# A nanobody against a DUF1937 domain-containing protein

The starting design is a nanobody that sits with all three CDR loops against a helical face of its target, a DUF1937 domain-containing protein from a viral metagenome.

Target sequence: MEKTSEITYLASVYFSPDWKVKEHRYNLACQACNFLIRDENIMVFSPIVHWHHVSVRFGIPGDYQTWKEYNGRMIELLSSFTILLTNDWEESKGGADELEYAQLLGKPIKTLKHLKNNKFKLLD

Starting nanobody: QVQLVESGGGLVQAGGSLRLSCAASGAISSLFAMTWFRQAPGKEREFVAAVAWRVGSTTYLPSVKGRFTISRDNAKNTVYLQMSSLKPEDTAVYYCGGSLSYSARRVESIDYWGQGTQVTVSS

The two are predicted to dock like this:
């Protein structure tokens, strides 16, 4: 019998043609994961945190089309879906599509709000 | 590389029932969702119901929820739309759509379309 542990899929904005913006978004995702793990005791998977270094090091495109199959399967497998809500969340077409998929799958949806000074608040 | 074929449309009295079928063939392993849309005369295509291709979870247009049921037969690669308590305003051409992306509710997100099947509900 599998031990019950919820693992959330963290959706966050990532892709930009500007590498400095991508690095910033990667770092925010890392900080969000740290908050979820340490302050909320929530197991989390972020495709950005997981793949960013590999993508940059080997030149794998960081765009939605390249990763959608992988990320879609992770959304199917994981227990819930958490939005990292940053000021630029609305720029992410991929994030909106991922949210729609999570809703179709009936996943619990949570929002992790990014606040000033890199603080976070998990909303219901 | 995905082909979709609808069937099951027809003429039915208000309050009646119909079951639409959408048979999928080709490279169907890449689908995330199958969706029914409908288009009434003079109107744009509107979302009716979707099923997650791999998981079977469903979602509905609020006005059809409780009257329509979307389901999937894994063995036949076929999606059904069971329509009951039909109303004249349900009259439309019903289209089956297949999505290679996560978005299943918007017309622009549908990668493959069937030819459509006419449903006419008389009063």
């Amino acid at each position: 019998m599998e031990k019950t542990s919820e693992i959330t899929y963290l959706a966050s904005v990532y892709f930009s043609p500007d590498w400095k913006v991508k690095e910033h978004r990667y770092n925010l995702a890392c900080q969000a994961c740290n908050f979820l793990i340490r302050d909320e005791n929530i197991m989390v998977f972020s495709p950005i945190v997981h793949w960013h270094h590999v993508s940059v090091r080997f030149g794998i495109p960081g765009d939605y089309q390249t990763w959608k199959e992988y990320n879609g399967r992770m959304i199917e497998l994981l227990s819930s879906f958490t939005i990292l809500l940053t000021n630029d969340w609305e720029e992410s077409k991929g994030g909106a599509d991922e949210l729609e998929y999570a809703q179709l799958l009936g996943k619990p949806i949570k929002t992790l709000k990014h606040l000033k000074n890199n603080k976070f608040k998990l909303l219901d | 590389q995905v082909q979709l074929v609808e069937s099951g449309g027809g003429l039915v009295q208000a309050g009646g029932s119909l079951r639409l079928s959408c048979a999928a063939s080709g490279a169907i392993s890449s689908l995330f969702a199958m969706t029914w849309f409908r288009q009434a005369p003079g109107k744009e295509r509107e979302f009716v119901a979707a099923v997650a291709w791999r998981v079977g979870s469903t979602t509905y247009l609020p006005s059809v929820k409780g009257r329509f049921t979307i389901s999937r037969d894994n063995a036949k690669n076929t999606v059904y739309l069971q329509m009951s308590s039909l109303k004249p305003e349900d009259t439309a051409v019903y289209y089956c759509g297949g999505s290679l992306s996560y978005s299943a509710r918007r017309v622009e997100s549908i990668d493959y379309w069937g030819q459509g099947t006419q449903v006419t509900v008389s009063s």

Numbering runs sequentially along each chain, without an antibody scheme. In CDR1, Phe32 rests on target Lys68, Glu69 and Tyr101. CDR2 covers target Glu76, Leu104 and Leu105, while CDR3 lies along target Tyr64, Lys68 and Glu100. All structures and outcomes here are computed, so experiments might show different effects. Every swap is in the binder.

## CDR3 beside target Lys68

Problem: What does S101N do to the starting design?

Solution: This candidate is a better predicted binder and becomes the running best. Serine only grazes target Tyr64 and Lys68, whereas the longer asparagine hydrogen-bonds to Lys68. That bond probably outweighs the contacts that binder Ala104 and Arg105 lose with target Glu100.

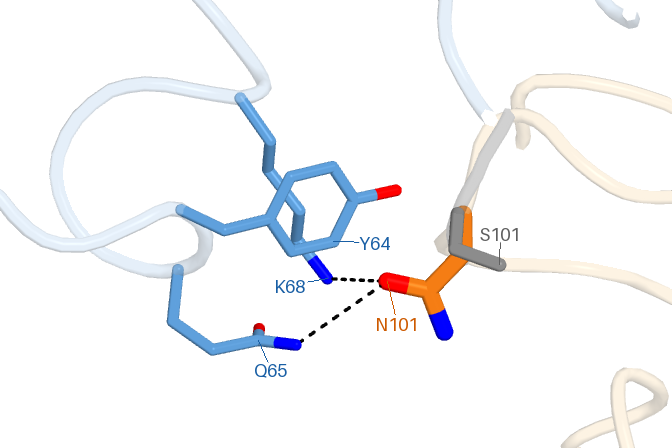
S101N near target Tyr64, Gln65 and Lys68, with the old side chain gray, the new one orange and target residues blue. The close-ups each come from a single predicted structure, whose polar contacts are dashed; the text counts only contacts that most of the models share.

Problem: How does N101V fare at the same position?

Solution: It is expected to reduce affinity sharply. Valine cannot make asparagine's hydrogen bond to target Lys68, and no reliable binding pose emerges. The site seems to prefer a polar side chain.

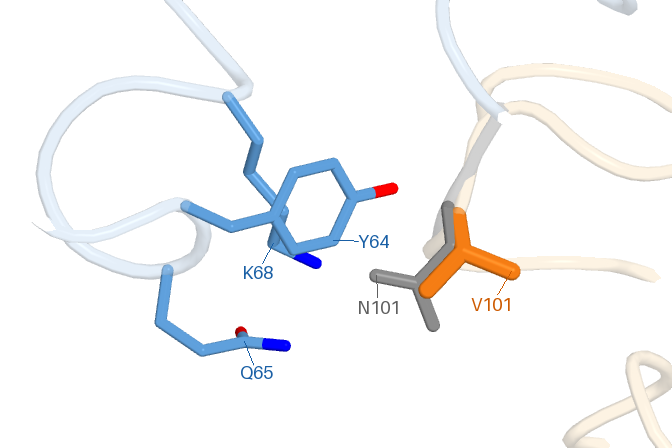
N101V beside target Tyr64, Gln65 and Lys68.

## CDR2 and the CDR3 edge

Problem: What follows from S57D in CDR2?

Solution: The swap is predicted to be highly damaging. Serine lies against target Leu105 and hydrogen-bonds to its backbone. With aspartate the pose is uncertain, plausibly because a negative charge suits neither a leucine surface nor a backbone carbonyl.

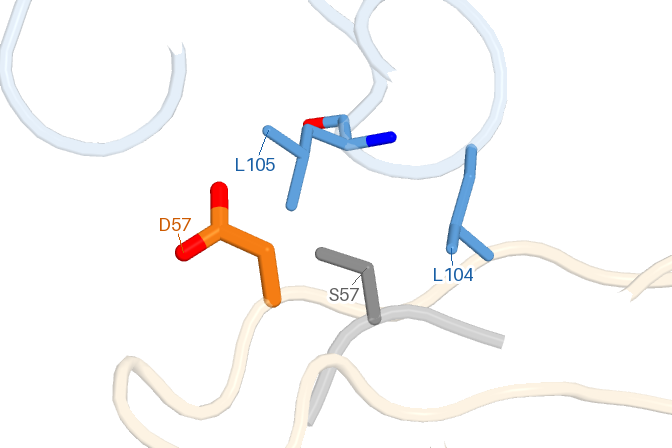
S57D with target Leu104 and Leu105.

Problem: What happens when R54H in CDR2 accompanies N101V?

Solution: The pair is far inferior by the score, with no dependable pose. It removes arginine's salt bridges to target Glu69 and Glu76, along with asparagine's bond to target Lys68. N101V alone already causes a large drop, so histidine's share is unknown.

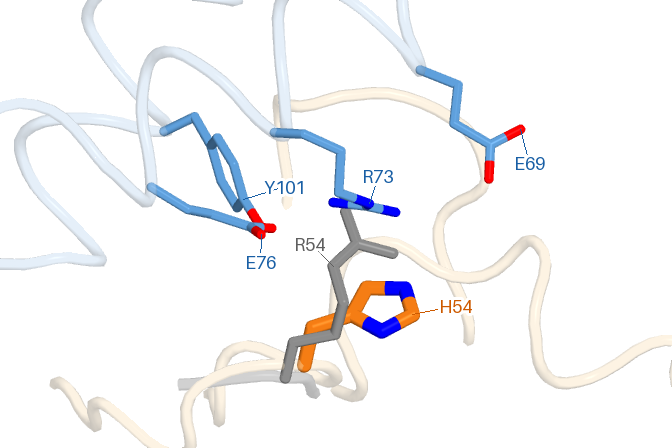
R54H among target Glu69, Arg73, Glu76 and Tyr101.

Problem: How does V55N in CDR2 combine with N101S?

Solution: This candidate is a poorer predicted binder. Valine touches target Glu76 and Leu105, while its replacement keeps only Leu105. The restored serine gives up the hydrogen bond to target Lys68, and binder Arg54 loses its bridge to target Glu69. Either swap could contribute.

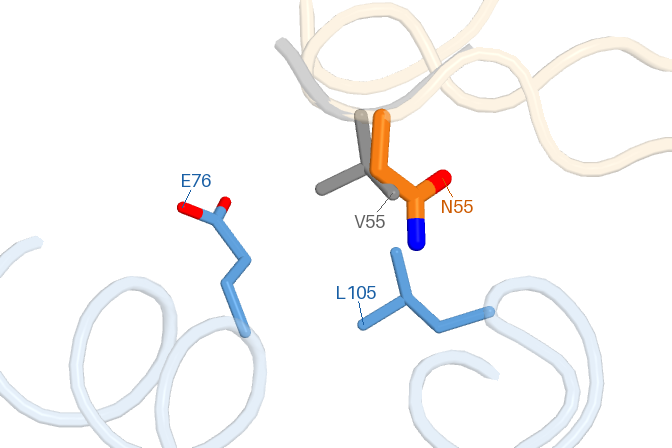
V55N next to target Glu76 and Leu105.

Problem: What is the effect of the charge reversal R106E in CDR3?

Solution: Affinity is expected to fall steeply. In the running best, arginine forms a salt bridge with target Glu100. Glutamate would bring like charges together, which may be why the model finds no convincing pose.

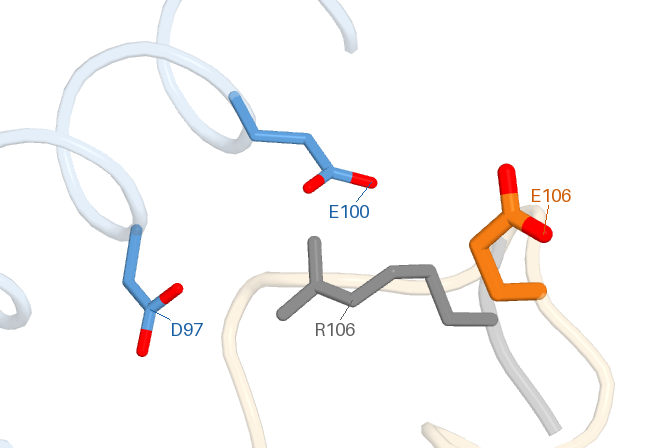
R106E near target Asp97 and Glu100.

Problem: How does R54D, a charge reversal in CDR2, compare?

Solution: It is a much poorer predicted binder. Arginine pairs with target Glu69 and Glu76 despite lying close to the positive target Arg73. Aspartate probably repels both glutamates, and its pose is unresolved.

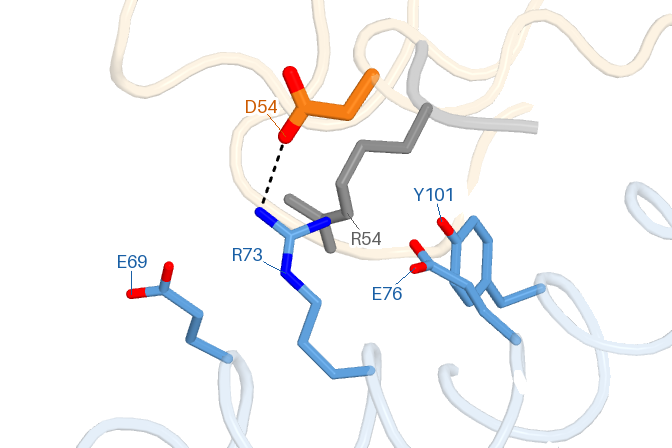
R54D with target Glu69, Arg73, Glu76 and Tyr101.

Problem: What does A104G do in CDR3?

Solution: The swap is predicted to be damaging, and the pose becomes unreliable. Alanine only brushes target Glu100, so lost contact explains little. Glycine may instead make the loop too flexible.

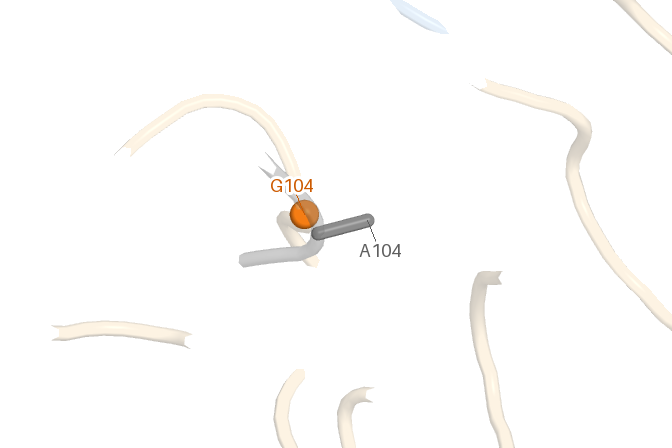
A104G, with no target residue close enough to be drawn.

Problem: How does the aromatic swap R54Y fare?

Solution: It is markedly inferior by the score and yields no trustworthy pose. Tyrosine offers bulk but cannot form salt bridges with target Glu69 and Glu76. Taken with the aspartate result, this suggests that arginine's positive charge matters.

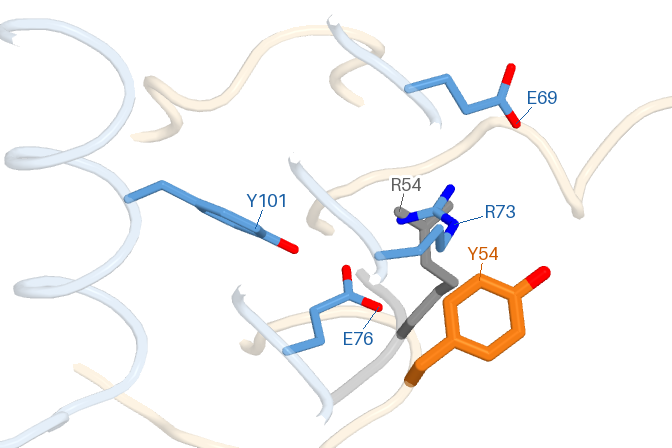
R54Y amid target Glu69, Arg73, Glu76 and Tyr101.

## CDR3 between target Lys68 and Leu104

Problem: What comes of adding a methyl group through S103T?

Solution: The swap is predicted to be advantageous and joins the running best. Serine hydrogen-bonds to target Glu100, whereas threonine nestles against both Asp97 and Glu100 of the target. The fuller fit apparently repays the lost bond.

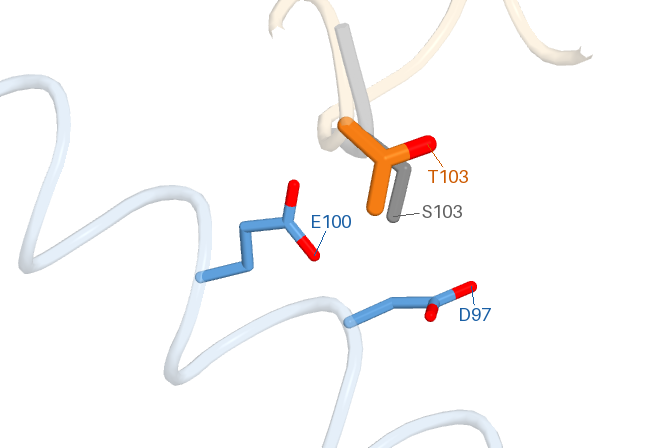
S103T beside target Asp97 and Glu100.

Problem: What does an acidic side chain do in N101E?

Solution: It is expected to enhance affinity and is carried forward. Asparagine's hydrogen bond to target Lys68 becomes a salt bridge. Glutamate's reach and opposite charge probably suit the lysine better than serine, valine or asparagine can.

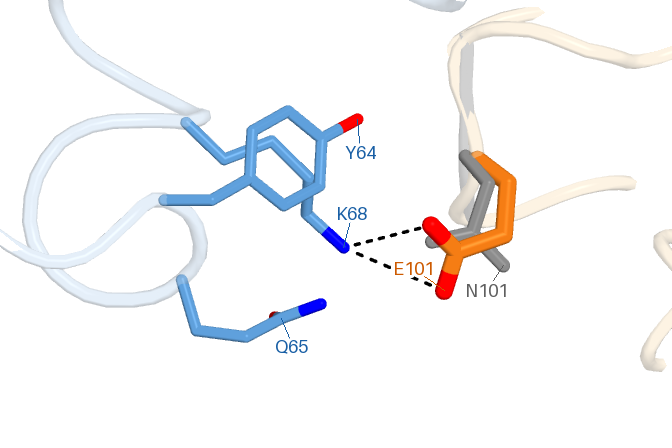
N101E with target Tyr64, Gln65 and Lys68.

Problem: How does the bulkier A104Y compare with the running best?

Solution: It is predicted to be tolerated, scoring about the same, and is not adopted. Alanine here just skims target Leu104. Tyrosine leans on target Glu100 and Leu104, and its backbone hydrogen-bonds to that glutamate.

In CDR2, Ala52 gains contact with target Leu104, Val55 meets target Leu105, and Ser57 bonds to the backbone of target Leu104. Why these additions bring no gain is unclear.

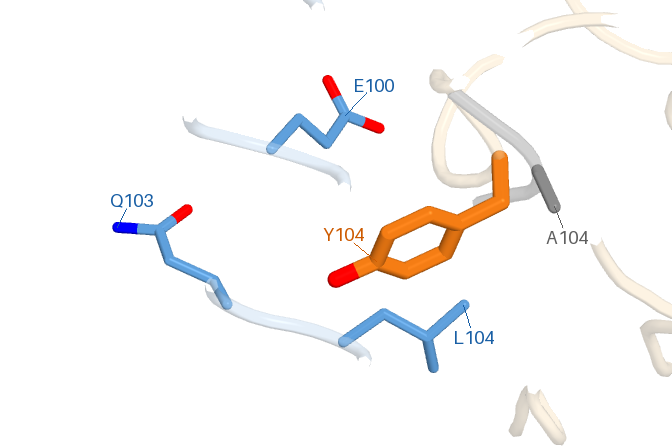
A104Y near target Glu100, Gln103 and Leu104.

Problem: What if A104Y comes with D111S, further along CDR3?

Solution: This candidate is superior by the score, and both swaps enter the running best. The new contacts match those of A104Y alone, which points to D111S, at least alongside the tyrosine, as the source of the gain. Neither aspartate nor serine touches the target consistently, so contacts do not explain it.

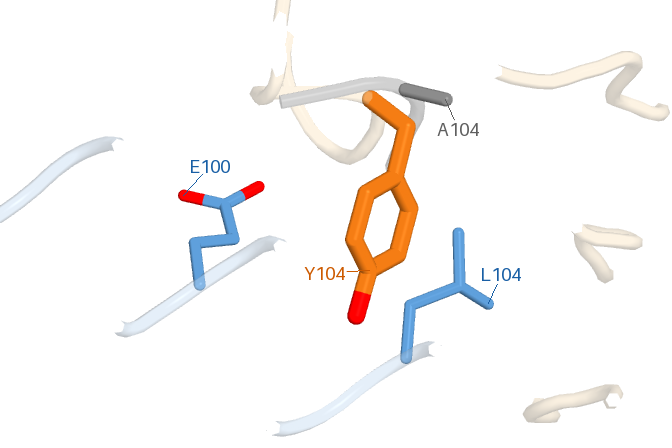
A104Y with target Glu100 and Leu104.

## Packing by CDR3 and CDR2

Problem: What does trading a ring for a branched chain do in Y102I?

Solution: It is expected to reduce affinity. Tyrosine lies among target Tyr64, Lys68, Gly72, Asp97, Glu98 and Tyr101, hydrogen-bonding to the backbone of Lys68 and Gly72. Isoleucine loses both of those partners, probably for lack of reach and a hydroxyl.

Elsewhere, binder Ser30 and Phe32 gain contact with target Arg73, and Phe32 trades target Lys68 for Gly72. Binder Arg54 and Val55 stop packing against target Glu76.

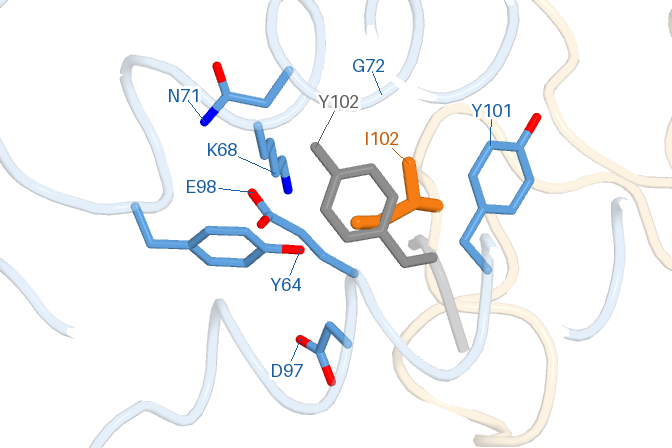
Y102I among target Tyr64, Lys68, Asn71, Gly72, Asp97, Glu98 and Tyr101.

Problem: What is the effect of A52V in CDR2?

Solution: The candidate is a far poorer predicted binder, with no credible pose. Alanine already sits against target Leu104, so valine's extra methyl groups may crowd the spot.

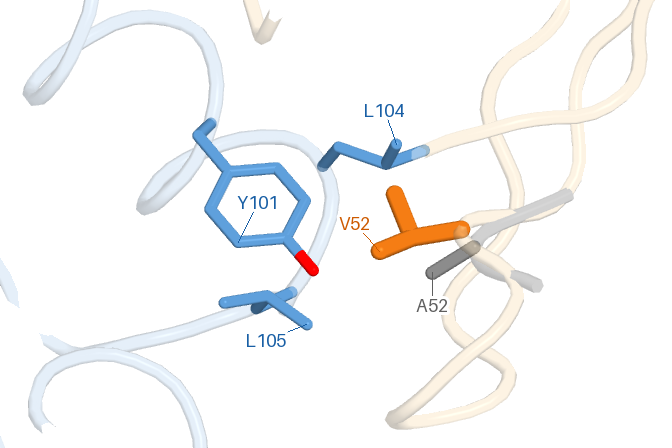
A52V laid onto the earlier design's pose, with target Tyr101, Leu104 and Leu105.

## What this target wants

The best design carries S101E, S103T, A104Y and D111S. It is a far better predicted binder than the start, with a confidently modelled interface.

Final nanobody: QVQLVESGGGLVQAGGSLRLSCAASGAISSLFAMTWFRQAPGKEREFVAAVAWRVGSTTYLPSVKGRFTISRDNAKNTVYLQMSSLKPEDTAVYYCGGSLEYTYRRVESISYWGQGTQVTVSS

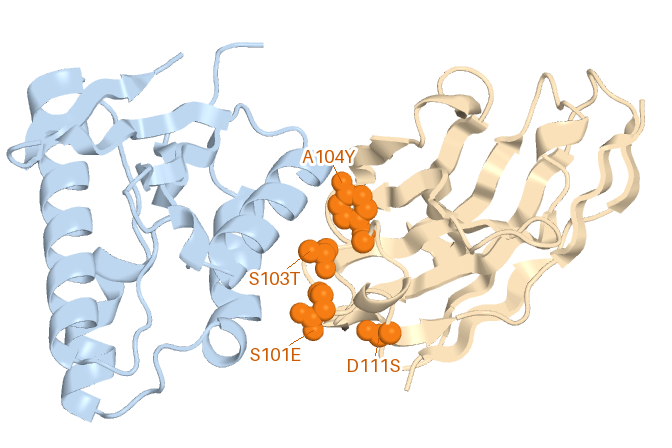
The final complex, with the target pale blue, the binder pale orange and side chains that differ from the start as orange spheres.

The predictions favor complementary charges: binder Glu101 facing target Lys68, binder Arg54 facing target Glu76, and binder Arg106 facing target Glu100. In CDR3 they also favor Tyr102 for its ring and hydroxyl, Thr103 for close packing, and Tyr104 when paired with Ser111. Against the target's two leucines, they favor keeping the binder's small Ala52 and uncharged Ser57.

They argue against acidic residues at binder positions 54, 57 and 106, valine at 52 or 101, tyrosine at 54, isoleucine at 102 and glycine at 104.